The target is a DUF4453 domain-containing protein from Hyphomicrobiales.

Target sequence: MFALRKILAVTFLATVSFGWPAMATGAPKLSPLKFSKECSDYNGETPSFCTITESSLKEIPAGTKVLYYGPVLSSPLFTSSSVVLAVGPGDSAIGYCIVYDVAKPPTGHCAFSAGSGTLAGFQAILNVTVDDKQIWHWEGGYLLAAAK

Starting binder sequence: MAFIELFLYFSFRRFEEMLDSKDLSKEDLKFLLEFMYRHVKEFLPGSEEFEFIDEIYNNSSDESKSELRRDILRFIRKFLKKHEPEFEAFLNQ

All structures and binding outcomes here are computed predictions, not measurements.

## Mutant 1

Problem: What is the likely effect of F15G+Q93F on the starting design, our first incumbent?

Solution: Likely no real change, so the incumbent stays. In binder helix 1, Gly15 gives up the phenyl ring that lay against target Phe78 and Ile98. At the binder's C-terminus, Phe93 meets target Leu30 and Gly140, whereas glutamine met Ala27. The binder repositions, and its Phe7 loses a backbone hydrogen bond to target His109. The new ring may offset the lost one, or Phe15 may be dispensable.

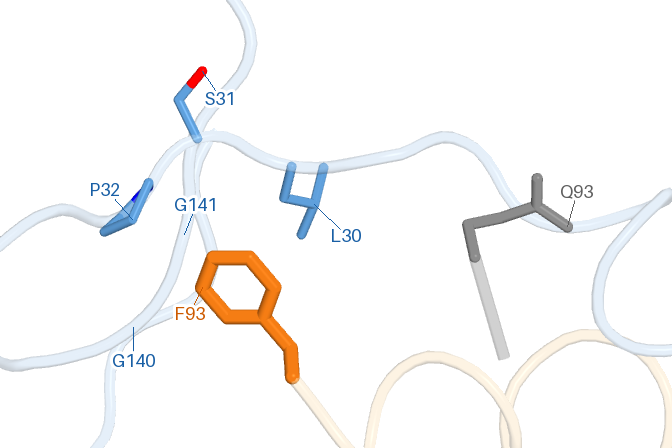
Q93F near target Leu30 and Gly140, with the old side chain overlaid in gray, the new one in orange and target residues in blue. The close-ups each come from a single predicted structure, whose polar contacts are dashed; the discussion ignores those that don't recur across predictions.

## Mutant 2

Problem: Is M1V+F7L bad news for predicted binding?

Solution: Yes, very bad news, and both edits are dropped. Binder Phe7, in helix 1, nestles among target Tyr96, Cys97, Ile98, His109 and Ala111. Leucine picks up target Cys110 but loses Cys97, Ile98 and the hydrogen bond to His109. As the binder moves, its Ile4, Glu42 and Phe43 all leave target Tyr96. Binder Met1 only grazed target Ser113, so the likelier cause is that leucine cannot fill the space of a broad, flat ring.

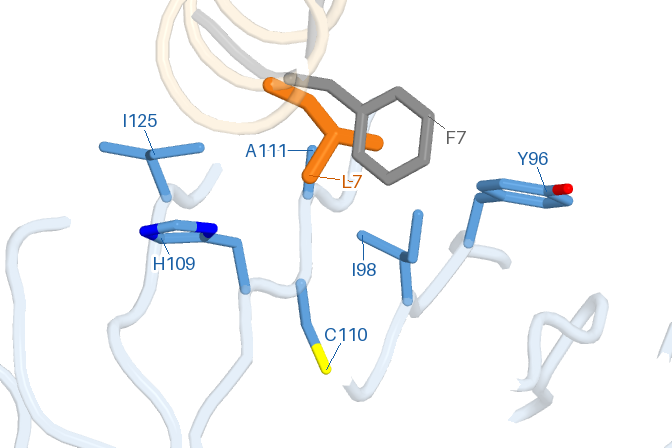
F7L among target Tyr96, Ile98, His109 and Ala111, with the old binder overlaid.

## Mutant 3

Problem: Is predicted binding lost with F10Y+F15W+R38M?

Solution: Yes, it declines, and the incumbent stays. In binder helix 1, Tyr10 keeps target His109 and Ile125, while Trp15 keeps Phe78 and Ile98 and adds a hydrogen bond to Tyr100. In helix 2, Met38 only skims target Leu73, where arginine rested. Binder Gln93 gains backbone hydrogen bonds, but binder Met18, Phe31 and Phe35 lose target Tyr100, Leu73 and Ile98, respectively. Bulkier rings may displace neighboring contacts, though no edit can be singled out.

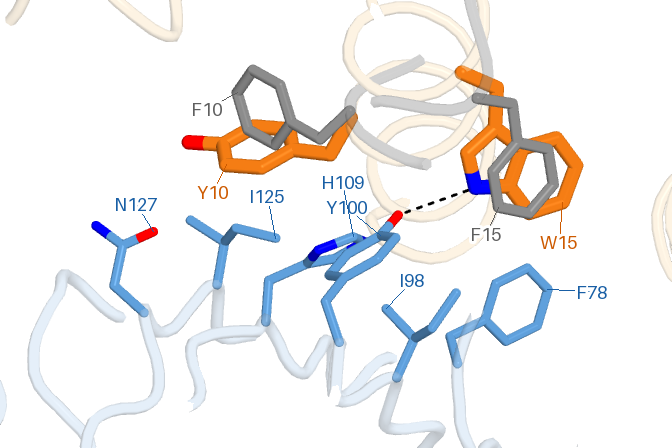
F10Y+F15W beside target Phe78, Ile98, Tyr100, His109 and Ile125.

## Mutant 4

Problem: How would you rate F3Y+D28M for predicted binding?

Solution: Very harmful, most likely, and neither edit is kept. The mutant cannot be placed reliably on the target, so only the old contacts offer clues. Binder Phe3, in helix 1, occupies a mostly nonpolar site formed by target Leu30, Gln123, Ala124, Ile125 and Leu143. Binder Asp28, in helix 2, leans on target Leu77. Burying a tyrosine hydroxyl at position 3 could be costly, but D28M may also be responsible.

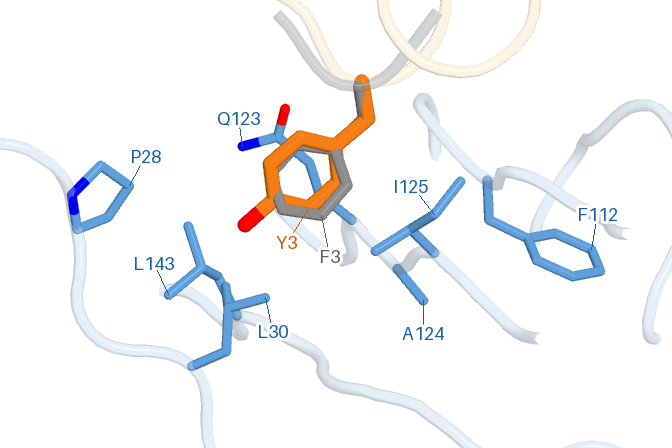
F3Y laid onto the earlier pose, amid target Leu30, Gln123, Ala124, Ile125 and Leu143.

## Mutant 5

Problem: Does M18Y+F31S reduce the predicted affinity?

Solution: No, it raises it, and this mutant becomes the incumbent. In binder helix 1, Met18 reached only target Tyr100, while Tyr18 also covers Leu77 and Val102. In helix 2, Ser31 retains target Phe78 but releases Leu73, Ser74 and Ser75. The binder resettles, bringing its Leu24 against target Leu77. Adding one ring while removing another may improve the fit around that nonpolar loop residue, although the credit belongs to the pair.

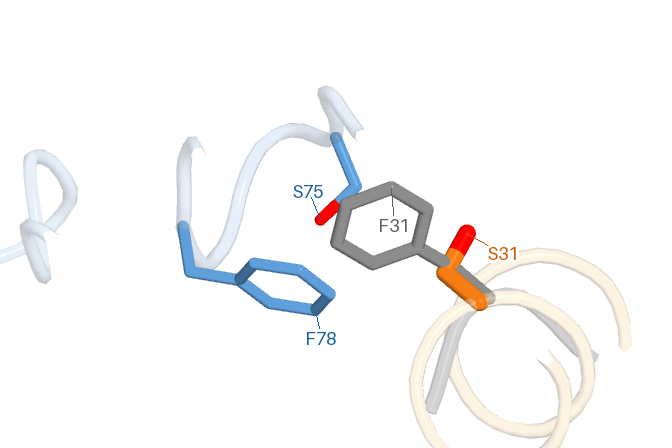
F31S next to target Ser75 and Phe78, with the old binder overlaid.

## Mutant 6

Problem: What is the likely effect of M1N+S11V+R14K?

Solution: Likely a gain in binding, and all three edits join M18Y+F31S in the incumbent. At the binder's N-terminus, Asn1 now rests on target Ser113. In helix 1, Val11 trades serine's hydrogen bond to target His109 for nonpolar contact with Ile98. Lys14 stays against target Tyr100 and replaces arginine's hydrogen bond to Thr107 with a salt bridge to Asp101.

In the adjusted pose, binder Tyr18 leaves target Tyr100, binder Glu86 meets target Trp20, and binder Gln93 hydrogen-bonds to the backbone of target Pro28. Better matching of charge and nonpolar surface is a plausible explanation, with no edit isolated.

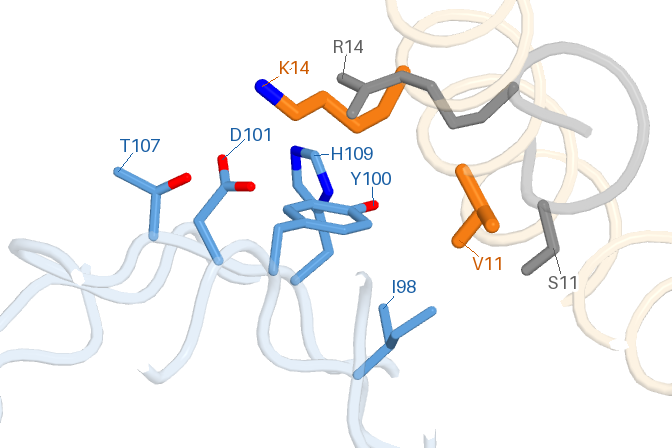
S11V+R14K with target Ile98, Tyr100, Asp101, Thr107 and His109.

## Mutant 7

Problem: Is F15R+E86D bad news for predicted binding?

Solution: Yes, it is a large setback, and the incumbent stays. Binder Arg15 abandons target Phe78 and Ile98 for Tyr100, and the shorter Asp86, in helix 4, misses target Trp20. The binder moves, its Ile4 leaving target Tyr96, and its Tyr18 and Asp28 losing their hydrogen bond and packing, respectively, with target Leu77. Since glycine was tolerated at position 15 alongside Q93F, a bulky charge beside this nonpolar patch seems a likelier problem than the missing ring.

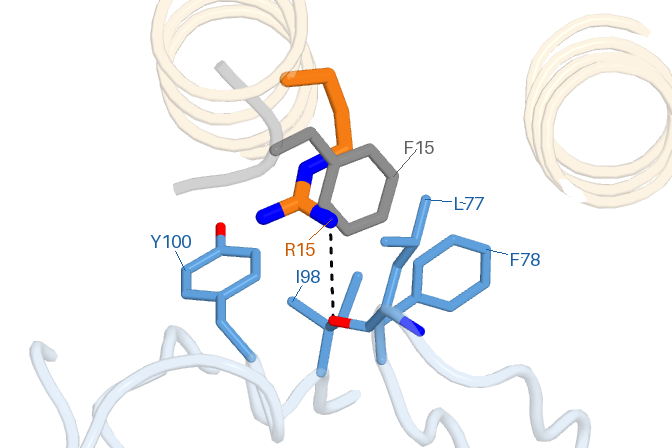
F15R near target Leu77, Phe78, Ile98 and Tyr100.

## Mutant 8

Problem: Is predicted binding lost with I4E+K22R?

Solution: No, it is preserved, without a gain that would displace the incumbent. Early in binder helix 1, Glu4 gives up isoleucine's contact with target Tyr96 but hydrogen-bonds to Ser113. In the following loop, Arg22 forms a salt bridge with target Asp101 while remaining, like lysine, near the positive Lys104. The pose changes, and the new polar bonds may simply balance the lost packing.

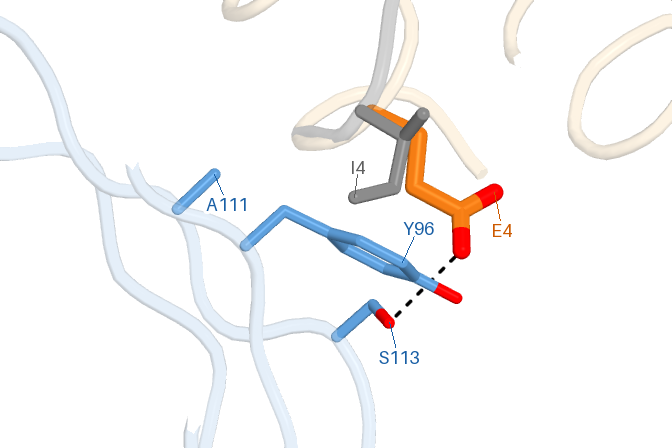
I4E beside target Tyr96, Ala111 and Ser113.

## Mutant 9

Problem: How would you rate E16K+M36A+E42K for predicted binding?

Solution: Neutral, most likely, so none is adopted. Binder positions 16, in helix 1, and 36, in helix 2, make no lasting target contact before or after. Binder Glu42, also in helix 2, is disengaged in the incumbent, and lysine there hydrogen-bonds to target Tyr96. Meanwhile, binder Gln93 loses its bond to target Pro28. Tolerance of a charge reversal suggests that position 42 has no strong charge preference.

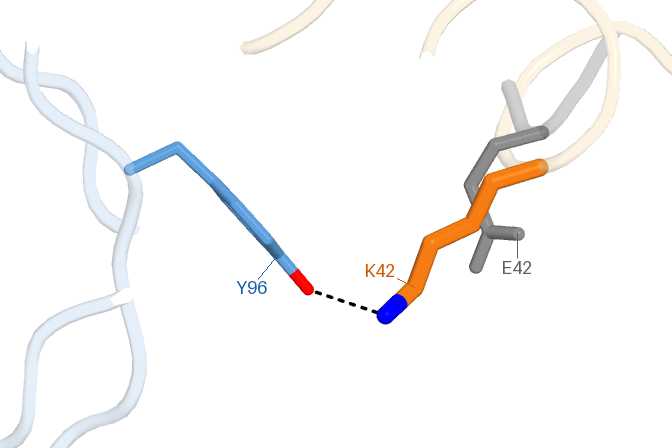
E42K next to target Tyr96.

## Mutant 10

Problem: Does E42K+I53V+Q93N reduce the predicted affinity?

Solution: No, it leaves it about the same, and the incumbent stays. Binder Lys42 again hydrogen-bonds to target Tyr96, this time also lying against it. Position 53, in binder helix 3, is off the interface with either residue. In an altered pose, the shorter Asn93 loses glutamine's bonds to the backbone of target Pro28 and Leu30. These changes either cancel or each matter little.

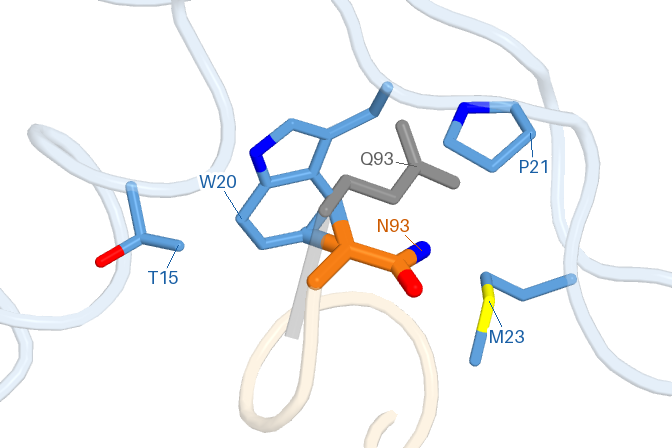
Q93N near target Thr15, Trp20, Pro21 and Met23, with the old binder overlaid.

## Mutant 11

Problem: What is the likely effect of L32I+Q93N?

Solution: Likely no real change, and neither edit is carried forward. In binder helix 2, Ile32 keeps leucine's contact with target Leu77 but misses Phe78. Binder Asn93 merely brushes target Pro28 and Lys29 in place of the old hydrogen bonds, while binder Asn1 gains a bond to the backbone of target Ser113. Position 32 apparently accepts a differently branched nonpolar side chain.

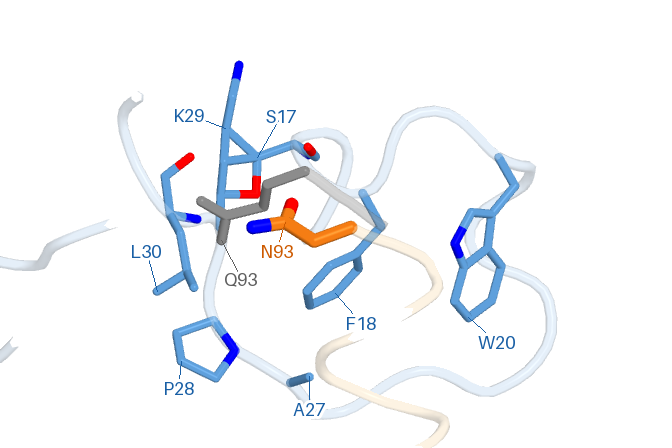
Q93N beside target Ala27, Pro28, Lys29 and Leu30.

## Mutant 12

Problem: Is K22R+Q93N bad news for predicted binding?

Solution: No, neither good nor bad, and the incumbent stays. Binder Arg22 again pairs with target Asp101, and as the binder moves it escapes the like charge of target Lys104. Binder Asn93 disengages from target Pro28 and Leu30. With Q93N neutral in three different combinations, those terminal hydrogen bonds probably contribute little.

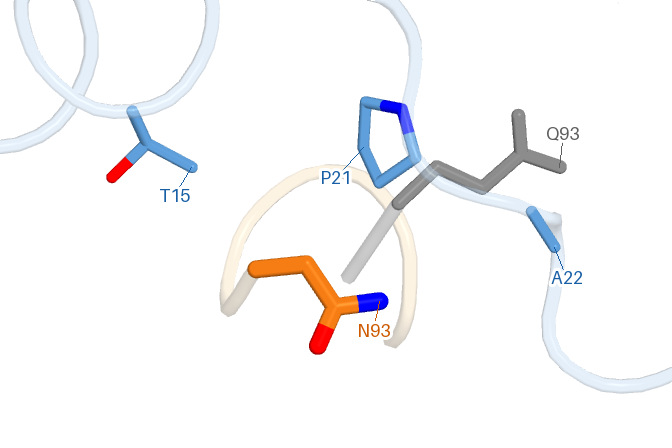
Q93N near target Thr15, Pro21 and Ala22, with the old binder overlaid.

## Mutant 13

Problem: Is predicted binding lost with I4H+F90W?

Solution: No, it holds level, and the incumbent stays. Binder His4, like glutamate, swaps target Tyr96 for a hydrogen bond to Ser113. In binder helix 4, the larger Trp90 extends beyond target Leu30 to Ala27 and Pro28. Binder Tyr18 and His39 pick up target Tyr100 and Tyr96, respectively, while binder Glu86 leaves target Trp20. The contacts do not explain why broader coverage brings no gain.

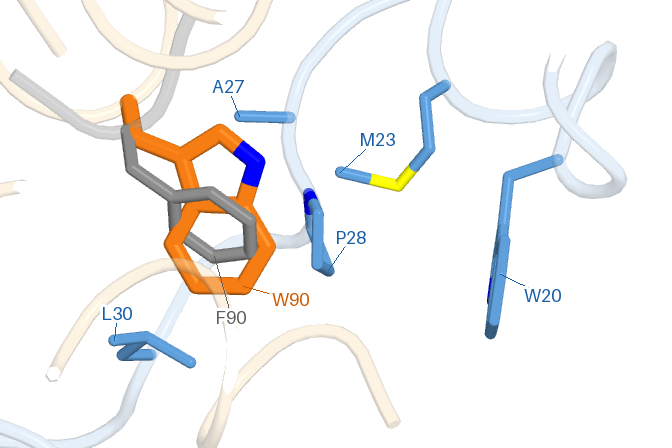
F90W among target Trp20, Ala27, Pro28 and Leu30.

## Mutant 14

Problem: How would you rate F43Y+E84R+F90N for predicted binding?

Solution: Neutral, most likely, so the edits are set aside. Binder Tyr43, in helix 2, loses target Tyr96, and polar Asn90 loses target Leu30. Position 84, in helix 4, remains unengaged. The binder rearranges: its Ile4 also leaves target Tyr96, and its Glu86 and Gln93 release target Trp20 and Pro28. Binder Phe35 and His39 take over at target Tyr96, and binder Ser31 hydrogen-bonds to target Ser75, which may compensate.

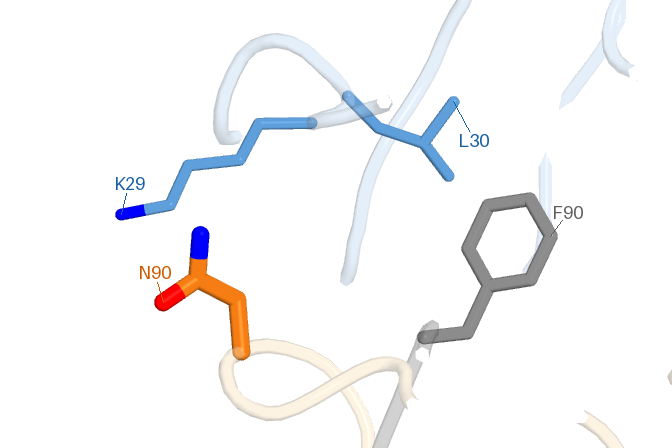
F90N near target Lys29 and Leu30, with the old binder overlaid.

## Mutant 15

Problem: Does V11S+E84K+E86P reduce the predicted affinity?

Solution: No, it barely moves, and the incumbent keeps its place. Restoring serine at binder position 11 leaves only glancing contact with target Ile98 and Tyr100. Binder Lys84 stays clear of the target, and Pro86 loses target Trp20. With the binder reseated, its Tyr18 regains target Tyr100 and its Gln93 releases target Pro28. Valine thus seems inessential, and the tolerance of Pro86 points further toward F15R as the trouble in mutant 7.

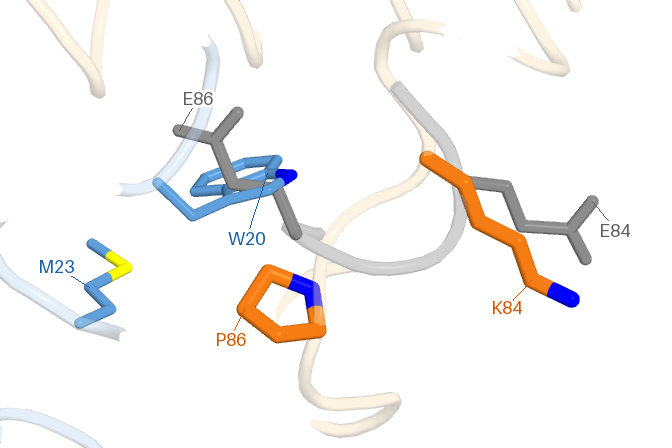
E84K+E86P near target Trp20 and Met23, with the old binder overlaid.

## Mutant 16

Problem: What is the likely effect of P85A+F90I?

Solution: Likely no real change, and the incumbent stays. In binder helix 4, Ala85 loses proline's faint contact with target Ser17, and Ile90 no longer meets target Leu30. The binder moves, its Glu86 and Gln93 releasing target Trp20 and Pro28 while its Asn1 bonds to the backbone of target Ser113. Since tryptophan, asparagine and isoleucine are all tolerated at position 90, this contact looks peripheral.

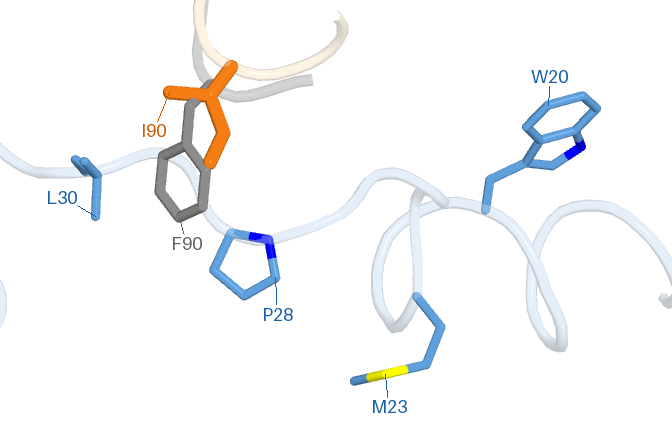
F90I near target Trp20, Met23, Pro28 and Leu30.

## Mutant 17

Problem: Is I4E+S66D bad news for predicted binding?

Solution: No, it makes little difference, and neither edit is kept. Binder Glu4 again exchanges target Tyr96 for a hydrogen bond to Ser113, while position 66, in helix 4, has no lasting target contact either way. Binder Glu86 and Gln93 once more release target Trp20 and Pro28. Position 4 appears to work about equally well through nonpolar packing or a polar bond.

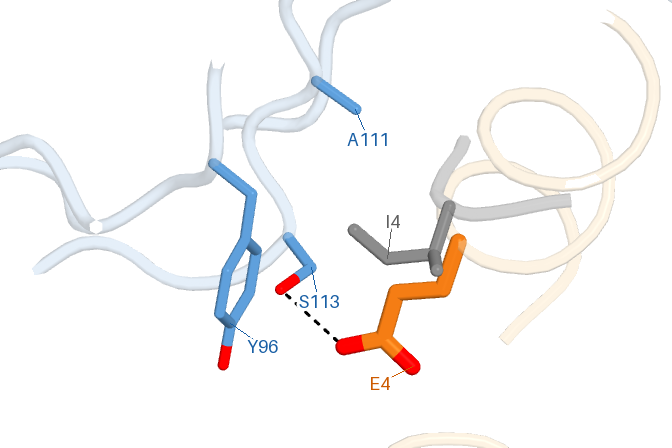
I4E with target Tyr96, Ala111 and Ser113.

## What the predictions favor

The best design is mutant 6, carrying M1N+S11V+R14K+M18Y+F31S. It is predicted to bind far better than the starting design, with a confidently modelled interface.

Final binder sequence: NAFIELFLYFVFRKFEEYLDSKDLSKEDLKSLLEFMYRHVKEFLPGSEEFEFIDEIYNNSSDESKSELRRDILRFIRKFLKKHEPEFEAFLNQ

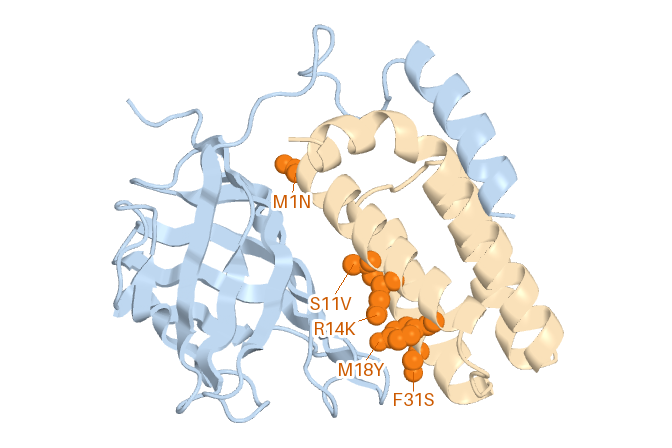
The whole final complex, with the target in pale blue, the binder in pale orange and side chains that differ from the start as orange spheres.

The predictions favor a largely nonpolar face on binder helix 1, laid across the target's strands. Binder Phe3 fills the site around target Leu30, Ile125 and Leu143, and binder Phe7 sits among target Tyr96, Ile98, His109 and Ala111. Binder Leu6 and Phe10 cover target Ile125, while binder Phe15, Leu32 and Phe35 gather around target Phe78.

Around this core, the predictions favor tyrosine at binder position 18, against target Leu77, together with a small serine at 31. They also favor the combination of Asn1, Val11 and Lys14, whose positive charge pairs with target Asp101. Binder positions 4, 42, 86, 90 and 93 are forgiving, and new contacts there bring no clear predicted gain.

The changes to avoid are a smaller aliphatic side chain at binder position 7, a bulky positive charge at 15, and the combinations F3Y+D28M and F10Y+F15W+R38M. The first two warnings are inferences, since each edit came with a partner.